# Mutating a minibinder against an Enterobacter pilus chaperone

The target was a fimbria/pilus periplasmic chaperone from the *Enterobacter cloacae* complex.

Target sequence: MIQSWIETEDGKKSDNFILTPPLFVSKPSSENTIRISYIGDGEAAGKETIFYLNSKAIPSLEKKDMDGKNVLQIAVLSRIKLIYRPNGIYGSSLDAYKKLQFLPVLGGMQVKNPTPYFITLINFKINNEKVSTHMFSPYSTTLVPFVKHDKIINLSFQSVNDFGGNSPVTSVKL

Starting binder: RERIRFPFYVDGKLVFEIEIEADDNTIDVTITPPSDAPGFFLQILLSEHDDGSLRVTAWVYFPDDDDPDPRAEKRLEALPQ

Computed backbone of the complex, before any changes:
Amino acid sequence: MIQSWIETEDGKKSDNFILTPPLFVSKPSSENTIRISYIGDGEAAGKETIFYLNSKAIPSLEKKDMDGKNVLQIAVLSRIKLIYRPNGIYGSSLDAYKKLQFLPVLGGMQVKNPTPYFITLINFKINNEKVSTHMFSPYSTTLVPFVKHDKIINLSFQSVNDFGGNSPVTSVKL
Amino acid sequence: RERIRFPFYVDGKLVFEIEIEADDNTIDVTITPPSDAPGFFLQILLSEHDDGSLRVTAWVYFPDDDDPDPRAEKRLEALPQ
């Protein structure tokens, strides 16, 4: 049996959403539909807010019922992000990636997002080496680890727009 | 009433699909989960209009196996206890 709920970025349960069904039995080869209903009055003004759909397996399940299909369903639920964009926030989500600031530091690269938008970078390379996809929270500074201790001299990336489209490649010399 | 499909094919056969159907404040996520589907991330955006109504958009990213979103993975439960 799978229990699902929505959490805020800091891991607390959100009261602004209803999941239907909140509990279900995961069966192999079955199609599953989850309804997410927003019942709030809006979120914090001035920036985007993120929520995560969580799931938990309730212990009484038979081991055979938890074979590969059950794992996939749990993984799928755990990979759902909900972003709320209030009206009237500054700038453009399409162009937000152009505002990112990069500073090489010991252990990696410090990335500052001075915008009110979540920014997801894909095809991300540092010194021509692939690094993981990263999402940068509004008004955040994040360390992107780079385990090779060579001096960081360049990077490249694309960003993903609201509709899943890719930006042109951005190349930066440091 | 928007409907978006994200099918995934291996050797011309549909292996896995995510379908999003959304109205103002309701989002239906339908997943047809095969046992060998690749990892993916789904992002749903709720955008507030001037009149207070919400617009829903979504997209799916299919990273390599070694390119996960750390926030989503913290919520996975290990099989089976």

All structures and outcomes below are computed predictions, untested by experiment.

## 1. Asn25→Thr and Asp50→Ala

In the starting binder, the first working design, loop residue Asn25 made a backbone hydrogen bond with target Tyr38, and Asp50 hydrogen-bonded to target Asn87. With both mutations introduced, predicted binding was about unchanged, and neither was kept. Thr25 preserved the backbone bond, while Ala50 only grazed Asn87, suggesting that the aspartate's bond was dispensable.

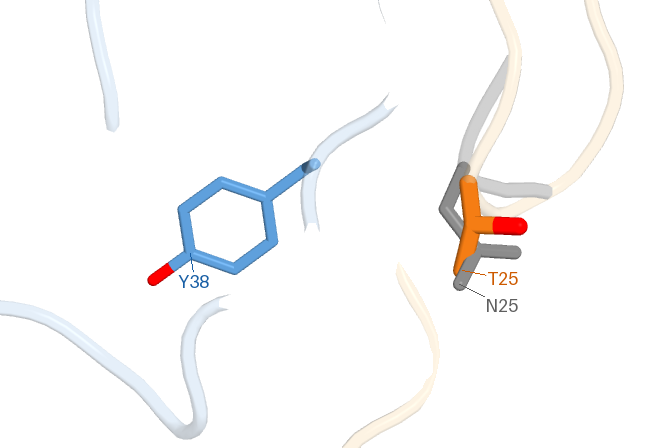
Asn25→Thr beside target Tyr38, with the old side chain gray, the new one orange and the target blue. Throughout, dashed lines are the polar contacts of just the one model drawn; the text counts only contacts that most of the models share.

## 2. Asp28→Tyr and Leu42→Asp

Asp28, in binder strand 3, lay against target Thr33 and formed a salt bridge with Arg35. Leu42, in strand 4, touched target Ile80 and made backbone bonds to Arg79 and Lys81. The binder bearing these mutations was predicted to stick far worse than the working design. It could not be placed reliably. Losing the salt bridge or putting a charge against Ile80 could each have been responsible.

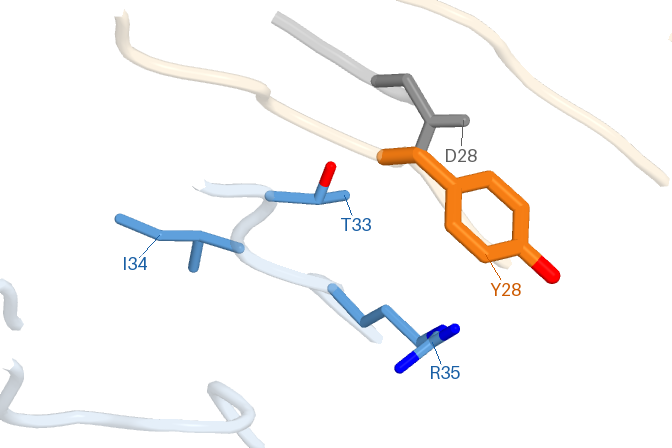
Asp28→Tyr with target Thr33, Ile34 and Arg35.

## 3. Ala37→Leu and Leu46→Trp

Loop residue Ala37 made no lasting target contact. Leu46, in strand 4, rested against target Phe17 and Tyr84, with backbone bonds to Ile83 and Arg85. In this variant, predicted recognition was poorer. Leu37 stayed clear and Trp46 added target Leu82, but the binder shifted and its Leu54 lost target Tyr38 and Tyr84. The bulky indole may have crowded its neighbor out.

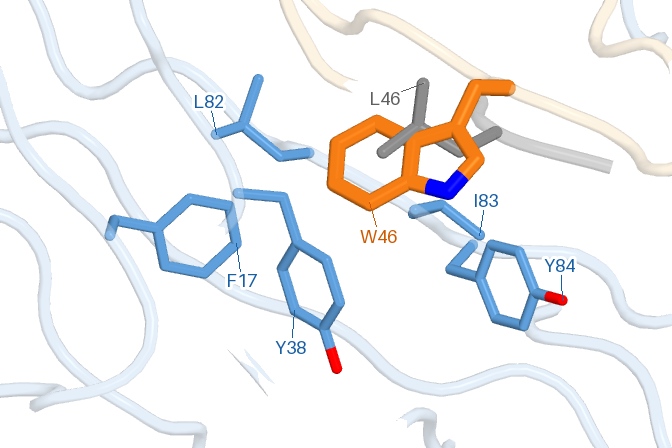
Leu46→Trp among target Phe17, Tyr38, Leu82 and Tyr84.

## 4. Pro34→Ala and Asp69→Pro

Both mutations lay in binder loops, where Pro34 brushed target Leu72 and Asp69 formed a salt bridge with target Lys81. Modelled binding afterwards was weaker. Ala34 grazed target Ser30 and Asn32, Pro69 made no lasting contact, and the repositioned binder also lost the salt bridge from its Asp64 to target Lys130. Lost charge pairing or altered loop shape may explain the decline.

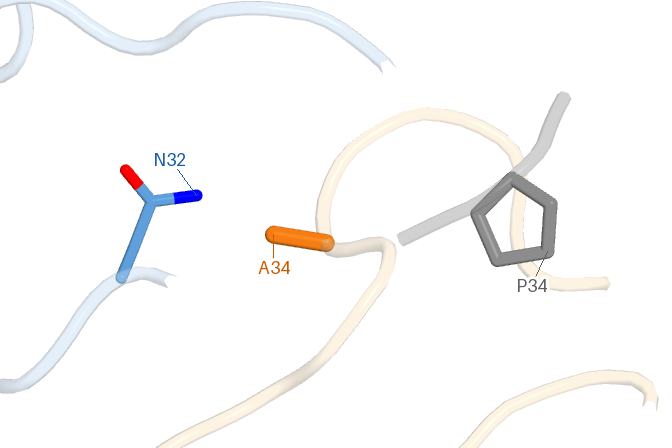
Pro34→Ala near target Asn32, with the old binder overlaid on the new pose.

## 5. Leu42→Ile and Glu48→Val

Both sites lay in strand 4. Leu42 contacted target Ile80, while Glu48 paired with the Arg85 backbone, touched Pro86 and hydrogen-bonded to the Asn87 backbone. The mutations seemed to diminish predicted affinity sharply. No dependable complex emerged. Valine has no side-chain hydrogen-bonding group, and isoleucine branches closer to the backbone than leucine; either difference might have mattered.

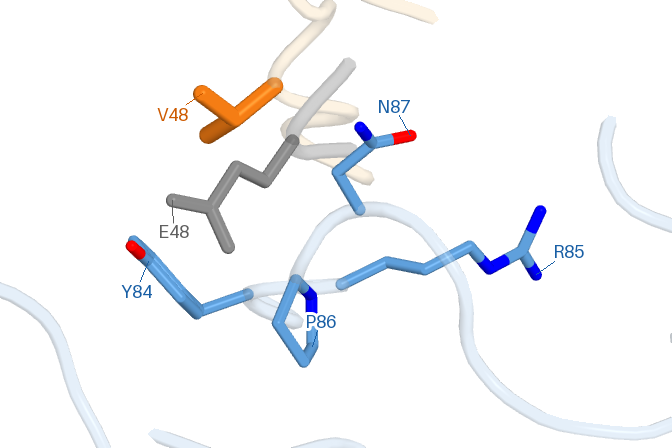
Glu48→Val beside target Tyr84, Arg85, Pro86 and Asn87.

## 6. Ile27→Trp and Phe40→Gln

Ile27, in strand 3, paired with the backbone of target Ile36, and Phe40, in strand 4, covered target Val76. With these mutations, the predicted verdict was severe impairment. The binder's placement became uncertain. Tryptophan may have been too large for the paired strands, or glutamine too polar for Val76.

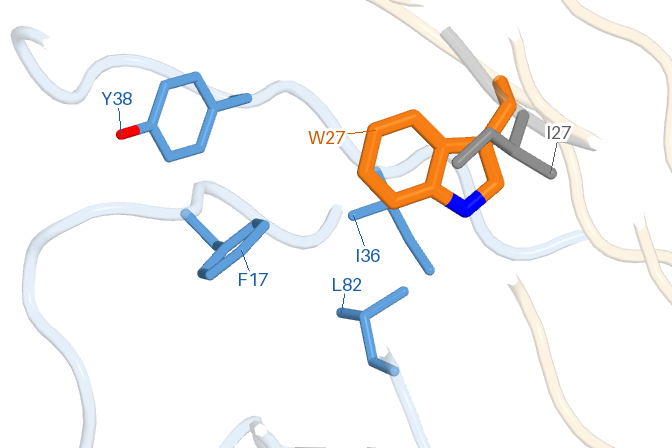
Ile27→Trp with target Phe17, Ile36, Tyr38 and Leu82.

## 7. Asn25→Phe and Leu46→His

Asn25 bonded to the backbone of target Tyr38, and Leu46 sat against target Phe17 and Tyr84. The mutated binder was expected to hold far less well than the working design. No trustworthy arrangement was found. Polar histidine plausibly suited those aromatic neighbors poorly, although Phe25 could also have interfered.

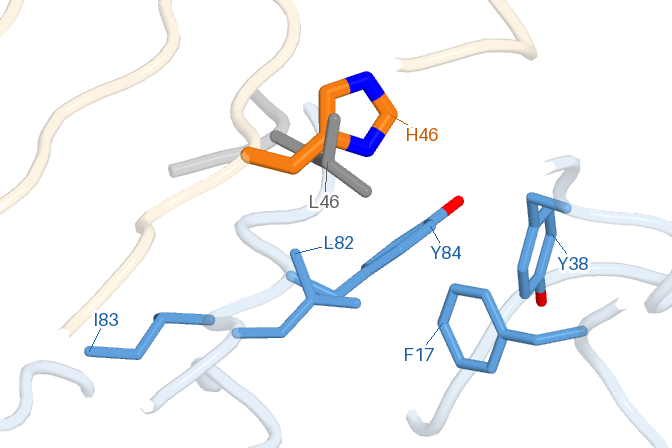
Leu46→His among target Phe17, Tyr38, Leu82 and Tyr84.

## 8. Val29→Leu and Thr30→Ser

In strand 3, Val29 paired with the backbone of target Ile34, while Thr30 touched target Glu31 and hydrogen-bonded to Thr33. Predicted recognition remained essentially intact, and the working design stood. Leu29 added packing against Ile34 and Ser30 gained a hydrogen bond to Glu31. However, the binder shifted and its Phe41 and Leu42 lost contacts with target Arg79, perhaps cancelling those gains.

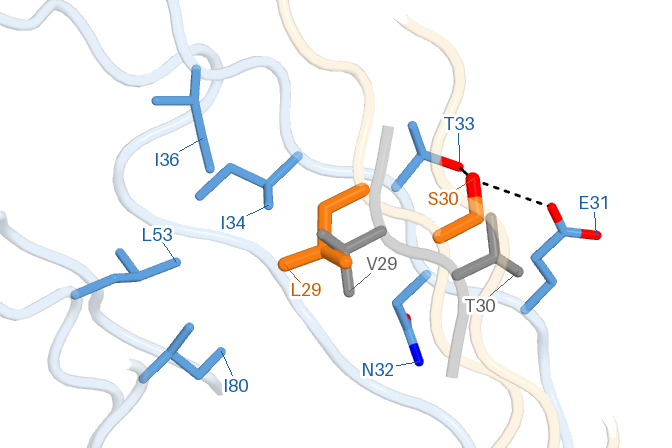
Val29→Leu and Thr30→Ser along target Glu31, Asn32, Thr33 and Ile34.

## 9. Phe40→Tyr and Leu76→Glu

Phe40 covered target Val76, whereas binder Leu76, in strand 6, only skimmed target Ile74 and Ala75. Computed binding afterwards was much the same, and the mutations were set aside. Neither new residue touched the target consistently. The Phe40 contact therefore appeared expendable, at least with an aromatic ring still in place.

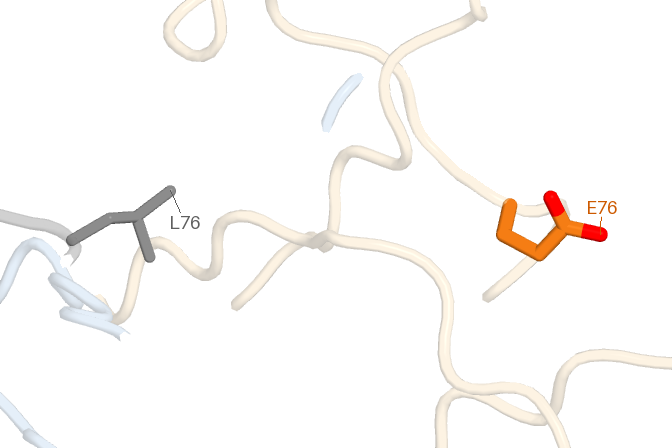
Leu76→Glu, with the old binder overlaid on the new pose and no target residue close enough to draw.

## 10. Phe40→Ile and Ala72→Arg

Phe40 lay on target Val76, and Ala72, in strand 6, lightly touched target Ser78 and Arg79. These mutations seemed to reduce predicted affinity greatly. The model could not settle on a complex. Arg72 may have brought bulk and like charge too near target Arg79, or the binder may have needed a ring at position 40.

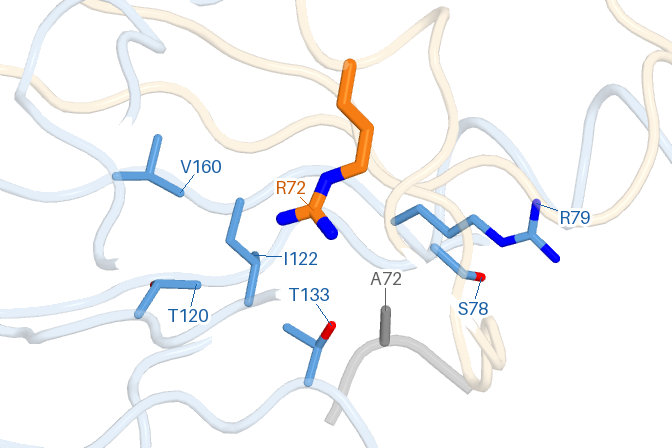
Ala72→Arg overlaid on the working design's pose, near target Ser78, Arg79, Thr120 and Val160.

## 11. Pro33→Ile and Trp59→Asn

Loop residue Pro33 brushed target Ser30 and Gln73. Trp59, in strand 5, lay against target Val160, Phe163 and Gly164. Once both mutations were introduced, the forecast was much weaker binding. No credible docking remained. Small, polar asparagine probably could not cover that largely nonpolar patch, though removing the proline may have contributed.

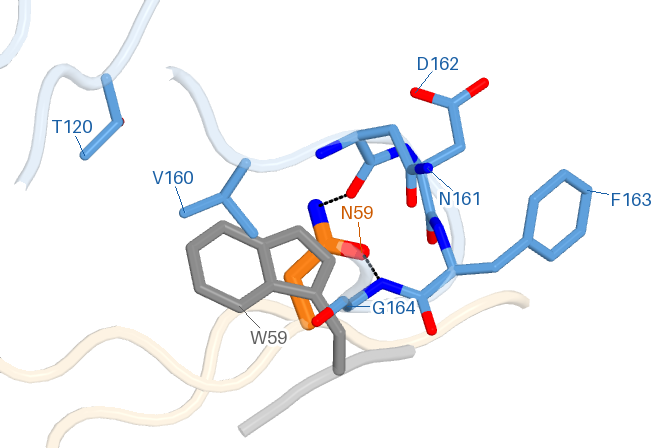
Trp59→Asn facing target Val160, Phe163 and Gly164.

## 12. Thr26→Ile and Pro70→Lys

Thr26, in strand 3, leaned on target Arg35, while loop residue Pro70 had no lasting target contact. The binder bearing these mutations was predicted to stick better and became the working design. Ile26 still touched Arg35 and Lys70 stayed clear. The binder shifted, losing the salt bridge from its Asp64 to target Lys130. The contacts did not explain the gain, although isoleucine may suit a strand lying against arginine's hydrocarbon stem.

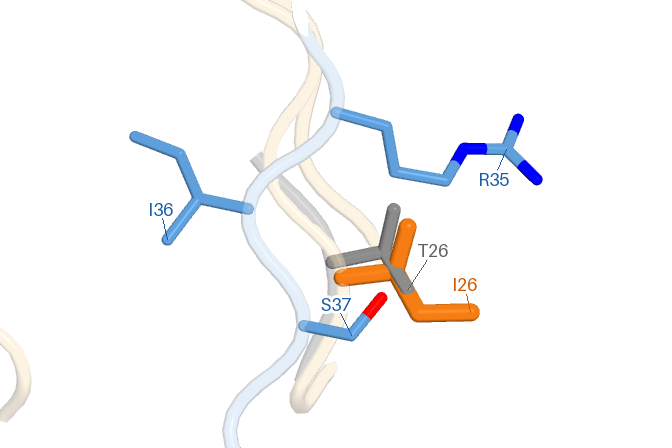
Thr26→Ile beside target Arg35, Ile36 and Ser37.

## 13. Leu45→Glu and Asp50→Pro

Leu45, in strand 4, touched target Ile83, Arg85 and Asp162, and Asp50 bonded to target Asn87. In this variant, predicted recognition was far poorer. The binding geometry was left uncertain. Glu45 may have sacrificed nonpolar packing and repelled Asp162. Since Ala50 had been tolerated, any harm from Pro50 more likely came from backbone restriction than from the lost hydrogen bond.

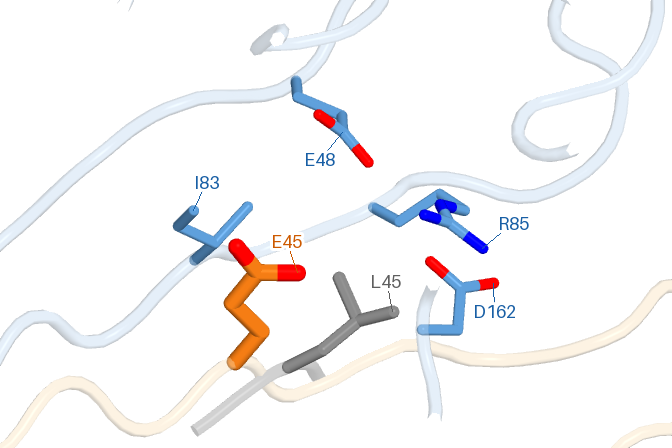
Leu45→Glu with target Glu48, Ile83, Arg85 and Asp162.

## 14. Glu48→Tyr and Arg75→Phe

Binder Glu48 engaged target Arg85, Pro86 and Asn87, while Arg75, in strand 6, made no regular target contact. Modelled binding after these mutations was much weaker. Tyr48 touched target Tyr84 and made backbone bonds to Arg85 and Asn87, and Phe75 grazed target Arg79. The binder shifted, however, and its Ile31, Pro34 and Phe40 lost their packing on target Leu72 and Val76, which may have outweighed the new contacts.

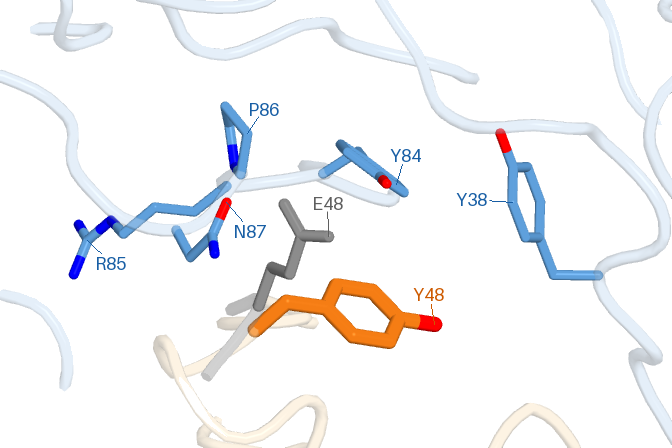
Glu48→Tyr beside target Tyr84, Arg85, Pro86 and Asn87.

## 15. Trp59→Tyr and Leu76→Trp

Trp59 covered target Val160, Phe163 and Gly164, and binder Leu76 had no consistent target contact. The mutations seemed to enhance predicted affinity, and both were kept. Tyr59 retained those contacts and added target Asn161 and Asp162, while Trp76 stayed off the target. A smaller ring with a polar tip may have fitted this loop better, though an indirect effect of Trp76 could not be excluded.

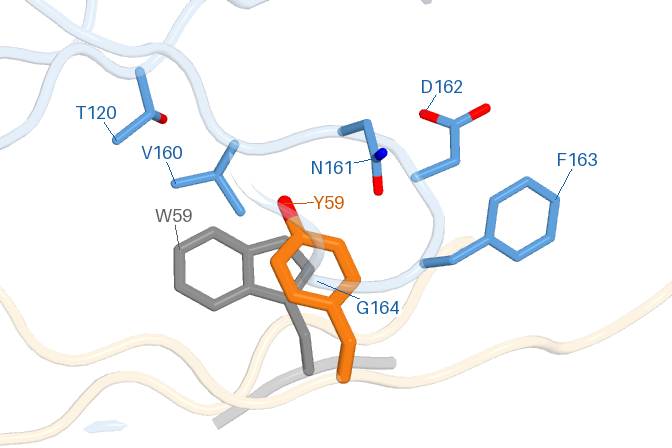
Trp59→Tyr against the target segment from Val160 to Gly164.

## The final design and the target's preferences

The best design carried Thr26→Ile, Pro70→Lys, Trp59→Tyr and Leu76→Trp, and was predicted to bind far better than the starting binder.

Final binder: RERIRFPFYVDGKLVFEIEIEADDNIIDVTITPPSDAPGFFLQILLSEHDDGSLRVTAYVYFPDDDDPDKRAEKRWEALPQ

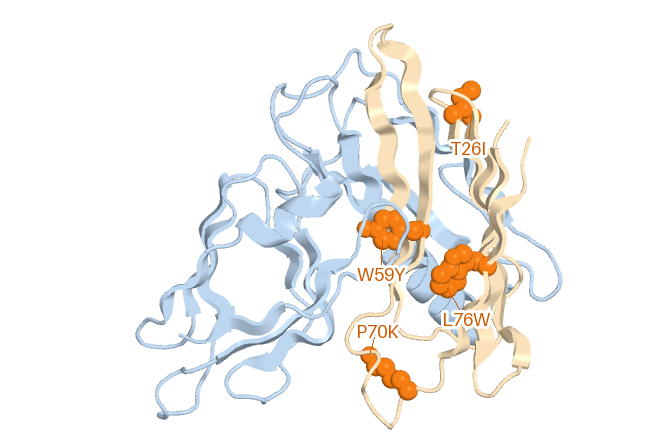
The final complex, with the target pale blue, the binder pale orange and the mutated side chains as orange spheres.

The predictions favored a binder that paired backbones with two target segments: strand 3 with target Asn32 to Tyr38, and strand 4 with target Arg79 to Arg85. Along these strands, they favored aliphatic side chains at binder positions 26, 27, 42, 45 and 46, Asp28 opposite target Arg35, and Glu48 near target Asn87. They also favored aromatic rings at position 40 and at position 59, where tyrosine met target Val160 to Gly164. Positions 25, 29, 30, 50 and 76 accepted some variation.

Because mutations came in pairs, no single effect was isolated. Still, the predictions argued against charged or polar replacements at 42, 45 and 46, tryptophan at 27 or 46, a small polar residue at 59, and arginine at 72, near target Arg79.